Scientist: The target is an acyl-CoA thioesterase from a Myxococcales bacterium, with this sequence: MPFVHPMQVRFADTDAQGHMYFANYLTFCDEALAAYMRHIGVPWQALVESGVDMFYRGAKCDYRGSATFEETVSIETRISRIGESSVTSSYVMRDAAGEVLAEAELTSVCVDPKTRQKVRVPDALRDAVAGFEGTP

The starting minibinder is: SSRRETQQALLEMFLDILIRVNSGEIKTPEEVRAAFQEMFFRAFGLDPSSPLYQRAEEELEDFIRFVFRRR

Predicted structure:
């Protein structure tokens, strides 16, 4: 079963015509990833406490349509690949009718927050993802 | 069609800025605005006086608030 995170489009997320701002697609993906991490038992606080920070290294998004004020969108979220120091998360955002609004792929790198040098993806995250996704 | 292509290009500019702020290459809202103006000109050939830029600037300001928030 894929992880799906619902989010309501709030007034503050929309322009004067009631359409969701483009940048909020990224904000919604970021929130969906946080919810995913909690769901698999590795919330962001646990990673921070382990001394690991993550920074976006790459991103791509395919915009197809817009959501409107008070609409609930669904964000299918998975960690699709884990490298030595990198984590790739994939998203499919749908409107209430099930039509794809956007697809995104964000790649992050794990670093030591003091030196900014790459570090290995923590085993706790790697194991939790493997347990939830099988073999990303 | 061209509307979707324009929206796609704007989103890609926001993604580029997100990466550059996260890496530390861009550090301030003012640097974000300058980078956006440069990328916008490269993509569309339009300067800040254009209606398209002025409309996108509303989204840019919301995006700046997002980018500089902390987790």
């Amino acid at each position: 079963m894929p992880f799906v995170h619902p989010m309501q489009v709030r007034f503050a997320d929309t322009d004067a015509q009631g359409h969701m701002y483009f940048a909020n697609y990224l904000t919604f993906c970021d929130e969906a990833l946080a919810a995913y991490m909690r769901h698999i038992g590795v919330p962001w606080q646990a990673l921070v406490e382990s001394g690991v920070d993550m920074f976006y290294r790459g991103a791509k998004c395919d915009y197809r349509g817009s959501a409107t004020f008070e609409e609930t969108v669904s964000i299918e979220t998975r960690i699709s690949r884990i490298g030595e120091s990198s984590v790739t998360s994939s998203y499919v955002m749908r409107d209430a009718a099930g039509e794809v609004l956007a697809e995104a792929e964000l790649t992050s790198v794990c670093v030591d927050p003091k030196t900014r040098q790459k570090v290995r993806v923590p085993d706790a995250l790697r194991d939790a993802v493997a347990g939830f996704e099988g073999t990303p | 069609s061209s509307r979707r292509e324009t929206q796609q290009a704007l989103l890609e500019m926001f993604l580029d800025i997100l990466i550059r702020v996260n890496s530390g290459e861009i550090k301030t809202p003012e640097e974000v605005r300058a980078a956006f103006q440069e990328m916008f000109f490269r993509a569309f050939g339009l300067d800040p006086s254009s209606p398209l830029y002025q409309r996108a600037e509303e989204e840019l300001e919301d995006f700046i608030r997002f980018v500089f928030r902390r987790r």

Colleague: All the structures and effects on binding here are computed predictions, not laboratory measurements.

Scientist: What does Gln8Leu/Arg71Ala do to the binder?

Colleague: Gln8, in the first helix, hydrogen-bonds to the backbone of target Cys61 and Tyr63. Arg71, in the tail, forms a salt bridge with target Asp30, rests on Trp44 and hydrogen-bonds to Tyr56. The variant ranks worse, and no reliable placement emerges. Neither replacement can make those polar bonds, though either mutation could be responsible.

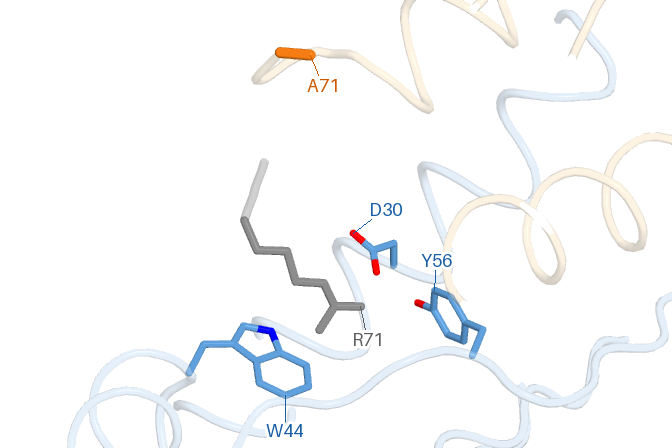
Arg71Ala, laid onto the earlier design's pose near target Asp30, Trp44 and Tyr56, with the old side chain gray, the new one orange and target residues blue. Throughout, dashed lines are the polar contacts of just the one model drawn; some don't hold up in repeat predictions, and the text doesn't count them.

Scientist: What about Leu11His, also in the first helix?

Colleague: Leu11 lies against target Leu26 and Cys61. With histidine the design ranks worse, and its position on the target becomes uncertain. A polar ring probably suits this greasy patch poorly.

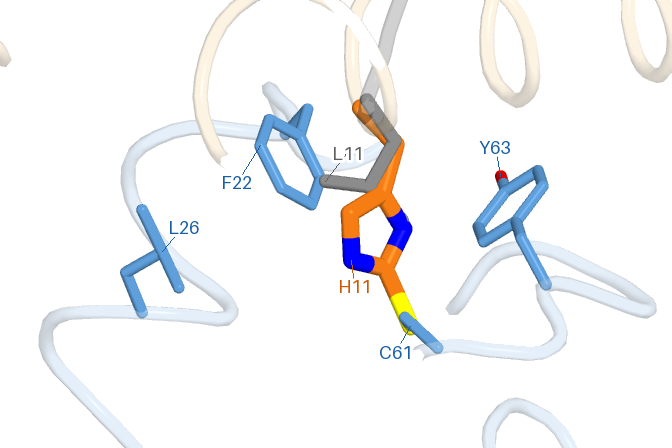
Leu11His with target Phe22, Leu26, Cys61 and Tyr63.

Scientist: And Phe66Trp, in the third helix?

Colleague: Phe66 rests on target Thr27. This variant ranks better and becomes the template. Tryptophan keeps that contact and extends to target Asp30, so the larger ring may cover more of the target's helix. Elsewhere, binder Arg4 gains a hydrogen bond to the backbone of target Arg64.

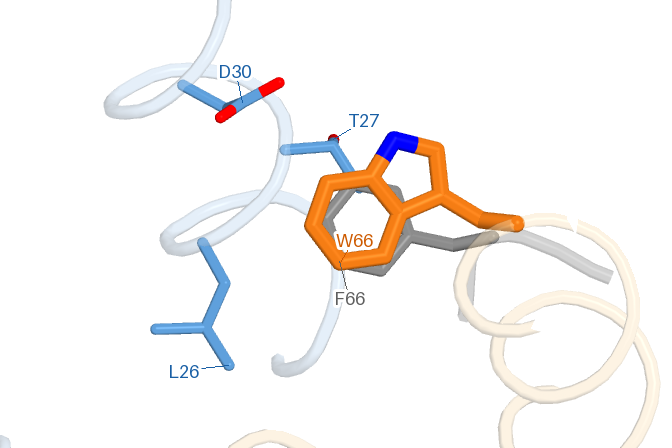
Phe66Trp with target Leu26, Thr27 and Asp30.

Scientist: How does tryptophan fare in the first helix, as Asn22Trp?

Colleague: Asn22 touches target Phe55 and hydrogen-bonds to the backbone of Tyr56, while its own backbone bonds to target Arg116. The mutation ranks worse. Tryptophan lies against Phe55 and Tyr56 and keeps the Arg116 bond, but the bond to Tyr56 disappears. Binder Leu15 also loses target Cys61, while binder Arg70 pairs with target Asp30. The added bulk seems a poor trade for an amide that bonds to the target's strand.

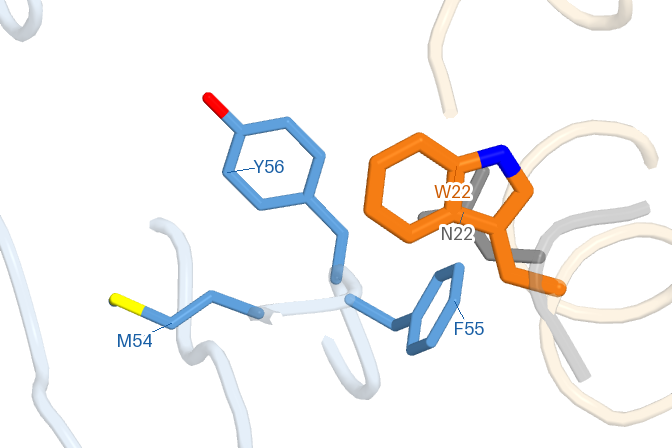
Asn22Trp with target Met54, Phe55 and Tyr56.

Scientist: What happens with Phe14Leu/Arg71Gln?

Colleague: Phe14, in the first helix, contacts target Ala23, and Arg71 has no stable partner in this template. The ranking is about level, so the template stays. Leucine touches target Phe22 and Ala23, glutamine stays unattached, and binder Arg70 forms a salt bridge with target Asp30. Position 14 apparently can do without a ring, although the two mutations could mask each other.

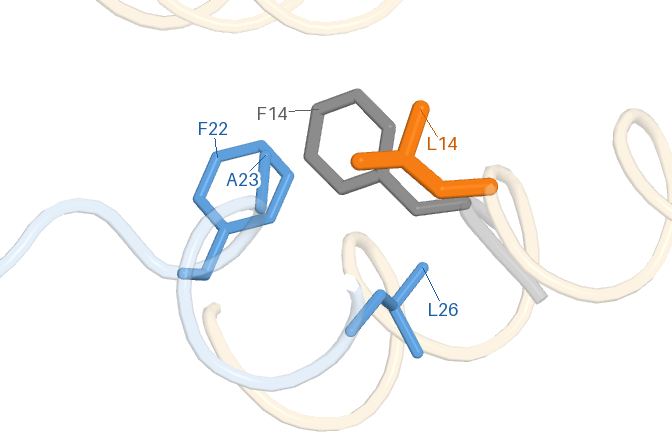
Phe14Leu with target Phe22, Ala23 and Leu26.

Scientist: And Arg3Gln/Leu15Asn, both in the first helix?

Colleague: Arg3 only grazes target His19, whereas Leu15 sits against target Leu26, Ala59, Lys60 and Cys61. The pair ranks far worse, with no dependable docked arrangement. I suspect the cost of burying a polar amide at position 15, but the variant doesn't separate that from the loss of Arg3.

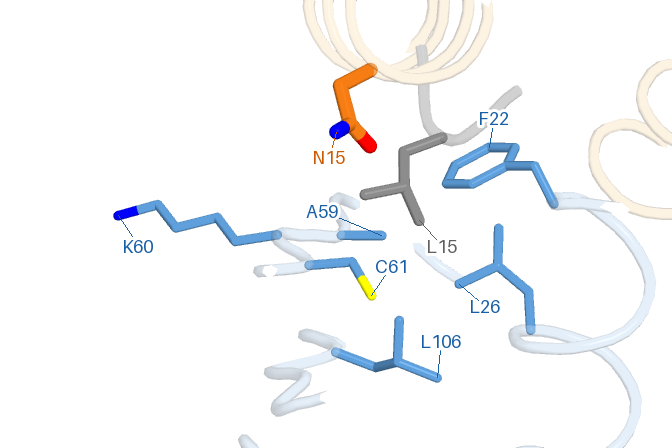
Leu15Asn with target Phe22, Leu26, Ala59, Lys60, Cys61 and Leu106.

Scientist: What does Ile19Val change?

Colleague: Ile19 lies in the first helix, over Arg57 and Gly58 of the target's strand. The ranking hardly moves, and isoleucine is retained. Valine touches the same residues, which suggests that isoleucine's extra carbon contributes little.

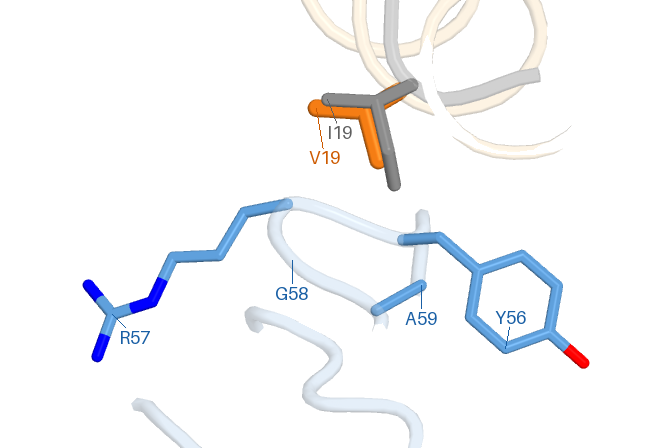
Ile19Val with target Tyr56, Arg57, Gly58 and Ala59.

Scientist: And its neighbor, with Leu18Met?

Colleague: Leu18 leans on target Tyr56. Methionine ranks better, giving a new template. It touches the same tyrosine, while binder Arg4 moves its hydrogen bond from the backbone of target Arg64 to that of Tyr63. A flexible, unbranched side chain may fit more comfortably, but the contacts don't really explain the gain.

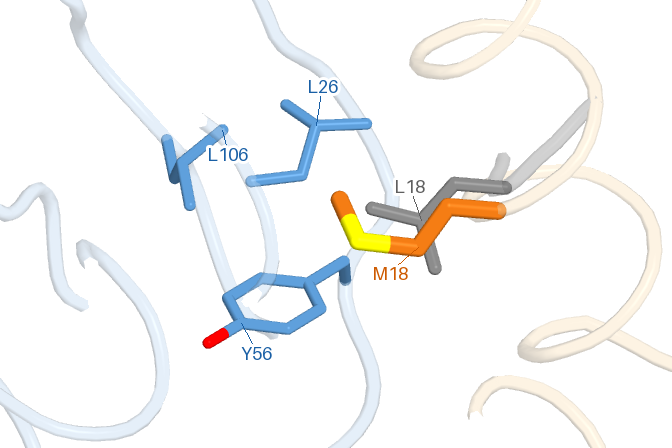
Leu18Met with target Leu26, Tyr56 and Leu106.

Scientist: What about Arg69Lys/Arg71Lys in the tail?

Colleague: In this template both arginines form salt bridges with target Asp30, and Arg71 also rests on target Trp44. The double mutation ranks worse. Lys69 finds no lasting partner, and Lys71 moves to target Phe55 and the backbone of Met54. Binder Glu58 also loses target Tyr21. Charge alone seems insufficient, perhaps because arginine's broad, flat end pairs more readily with a carboxylate.

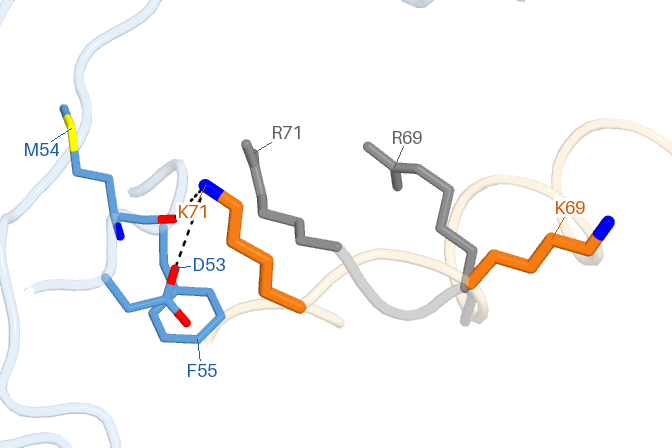
Arg69Lys/Arg71Lys with target Asp53, Met54 and Phe55, the old binder laid onto the new pose.

Scientist: How does Leu11Tyr do?

Colleague: Leu11 now contacts target Leu26, Cys61 and Tyr63. Tyrosine ranks worse. It keeps Leu26 and Cys61 and reaches target Phe22 and Tyr25, but gives up Tyr63. Taken with the histidine result, this suggests that the site prefers a compact nonpolar side chain to a ring with a polar group.

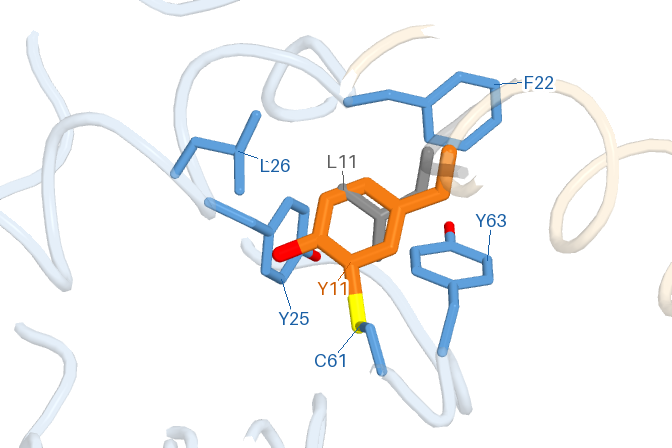
Leu11Tyr with target Phe22, Tyr25, Leu26, Cys61 and Tyr63.

Scientist: And Leu11Thr/Asn22Leu?

Colleague: Leu11 has those same partners, and Asn22 touches target Phe55 and Tyr56, bonding to the latter's backbone. Together the mutations rank far worse, and the complex has no convincing pose. Threonine is smaller and more polar than leucine, and leucine lacks asparagine's bonding amide. Both losses are plausible causes, and I can't divide the blame.

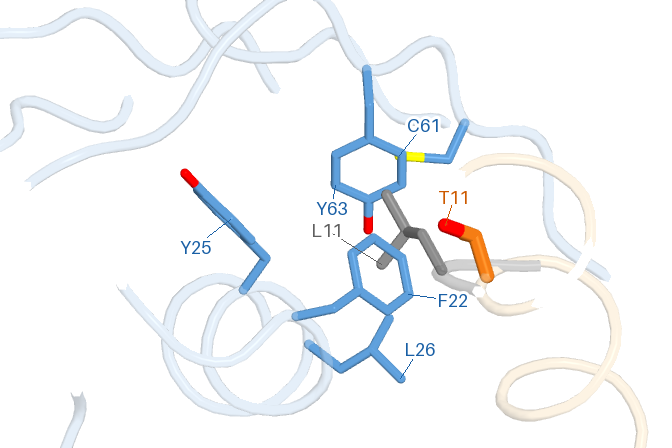
Leu11Thr with target Phe22, Tyr25, Leu26, Cys61 and Tyr63.

Scientist: What does Met18Arg do?

Colleague: Met18 sits against target Tyr56. Arginine ranks far worse, leaving the binder without a reliable position. Target Asp30 is nearby, but leucine and methionine both work here in the predictions, so the site probably needs a nonpolar side chain and resists burying a charge.

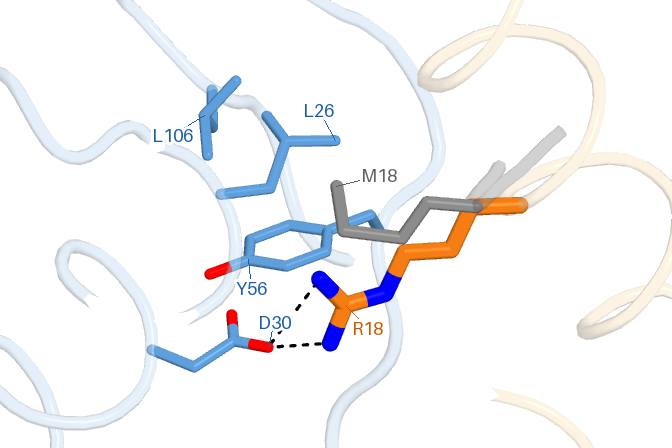
Met18Arg with target Leu26, Asp30, Tyr56 and Leu106.

Scientist: And Arg4Ala, near the start of the first helix?

Colleague: Arg4 makes a salt bridge with target Asp62 and a hydrogen bond to the backbone of Tyr63, though it is also near the like charge of target Arg64. The alanine variant ranks worse. Ala4 merely brushes Tyr63, binder Leu11 loses that tyrosine, and binder Glu58 loses target Tyr21. Arginine's attractions seem to outweigh the repulsion.

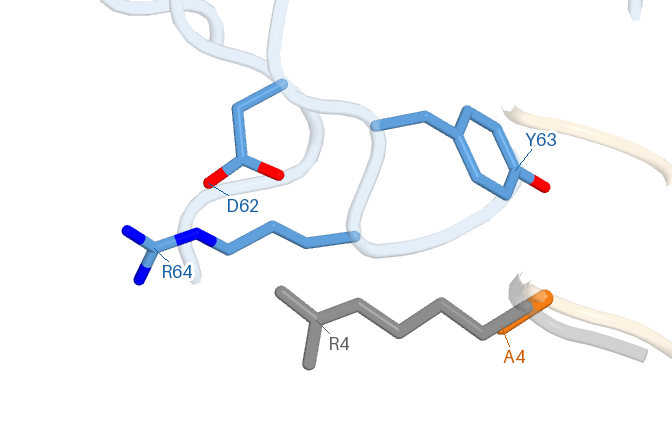
Arg4Ala with target Asp62, Tyr63 and Arg64.

Scientist: What about Ile19Pro?

Colleague: Here Ile19 covers the target's strand from Tyr56 through Ala59. Proline ranks far worse, and no trustworthy pose results. Since valine is tolerated, smaller size is an unlikely explanation. Proline lacks the backbone hydrogen a helix needs and probably distorts this one.

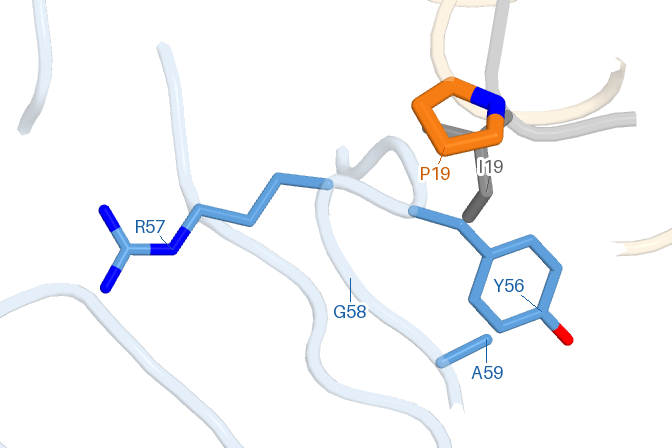
Ile19Pro, laid onto the earlier design's pose, with target Tyr56, Arg57, Gly58 and Ala59.

Scientist: How does Leu10Ala compare?

Colleague: Leu10, in the first helix, touches target Phe22. The variant ranks about the same and isn't carried forward. Alanine still reaches Phe22, while binder Gln8 gains packing against target Cys61 and Asp62, and binder Met18 against target Leu26. Bulk at position 10 appears dispensable.

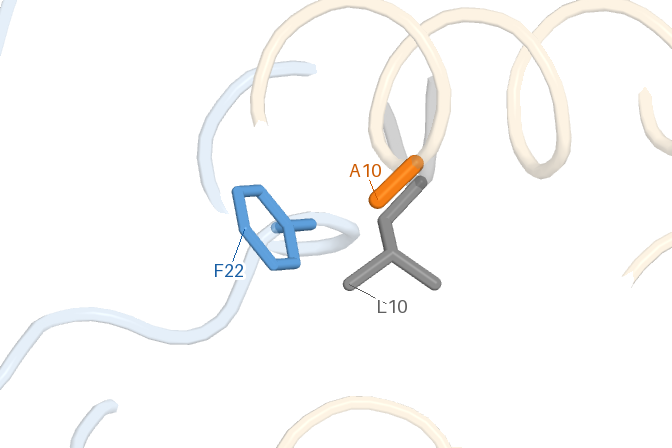
Leu10Ala with target Phe22.

Scientist: And Gln7Asn, a turn earlier in that helix?

Colleague: Gln7 lies against target Phe22 and Tyr63 and hydrogen-bonds to the tyrosine. Asparagine ranks far better, and this becomes the template. It keeps the same contacts, while binder Leu11 shifts from target Leu26 to Phe22. The shorter side chain might let the helix settle more snugly, but so large a gain isn't evident from the contacts.

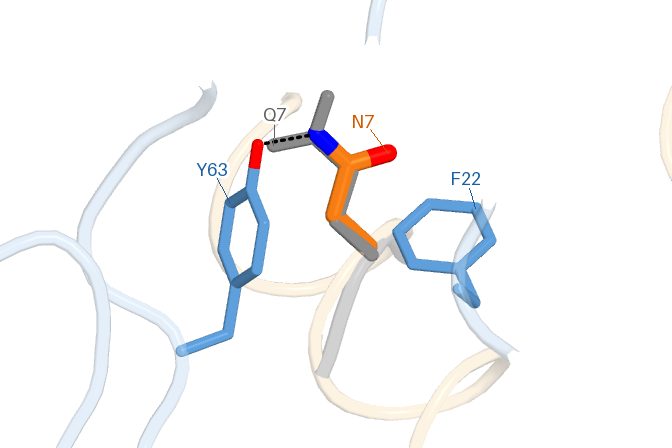
Gln7Asn with target Phe22 and Tyr63.

Scientist: What happens with Leu10Met/Leu15Ala?

Colleague: Leu10 rests on target Phe22, and Leu15 on target Leu26, Ala59, Lys60 and Cys61. The pair ranks better and is adopted. Met10 keeps Phe22, while Ala15 touches only Leu26. Binder Leu11 returns from Phe22 to Leu26, binder Phe63 also reaches Leu26, and binder Met18 gains target Leu106, though binder Asn7 loses its hydrogen bond. Alanine may make room for its neighbors, but neither mutation can be credited alone. It does suggest that any trouble from asparagine at position 15 comes from polarity or shape more than smallness.

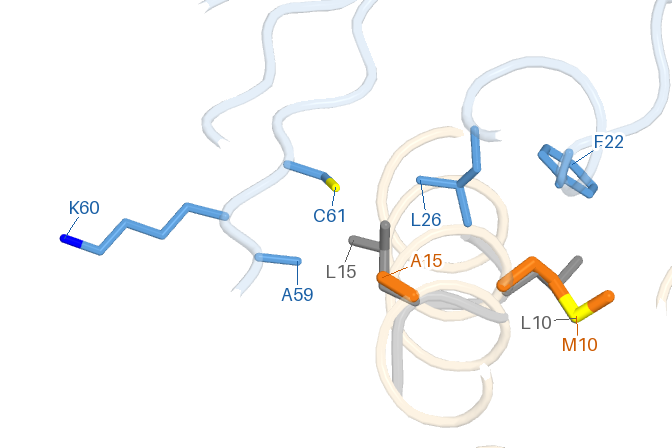
Leu10Met/Leu15Ala with target Phe22, Leu26, Ala59, Lys60 and Cys61.

Scientist: Which design is best overall?

Colleague: That one, carrying Gln7Asn/Leu10Met/Leu15Ala/Leu18Met/Phe66Trp. It ranks far better than the start and has a confidently predicted interface. Its sequence is: SSRRETNQAMLEMFADIMIRVNSGEIKTPEEVRAAFQEMFFRAFGLDPSSPLYQRAEEELEDFIRWVFRRR

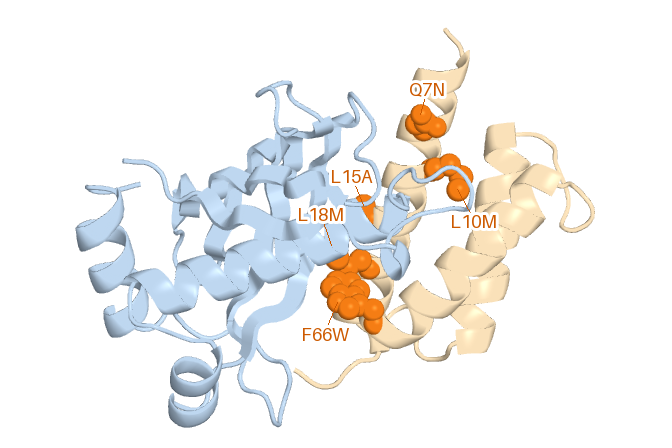
The whole final complex, with the target pale blue, the binder pale orange and side chains that differ from the start as orange spheres.

Scientist: So what does this target want from a binder?

Colleague: The predictions favor a nonpolar face on the binder's first helix, with leucine at 11 against target Leu26, Cys61 and Tyr63, methionine at 18 against Tyr56 and Leu106, and isoleucine or valine at 19 along the strand. Binder positions 10 and 14 seem more forgiving, and 15 can be as small as alanine, at least alongside Met10.

Polar residues flank that face. Binder Asn7 is strongly favored over glutamine beside target Phe22 and Tyr63, binder Gln8 and Asn22 bond to the target's backbone, and position 4 does better as arginine than alanine. In the third helix, Glu59 bonds to the backbone of target Phe22 and Ala23, and Phe63 covers Ala23 and Leu26, though neither is varied. Tryptophan is favored at binder position 66, over target Thr27 and Asp30, with arginine in the tail to pair with that aspartate.

The predictions argue against polar or charged side chains in the nonpolar face, histidine or tyrosine at 11, tryptophan at 22, proline within the first helix, and swapping the tail's Arg69 and Arg71 together for lysine.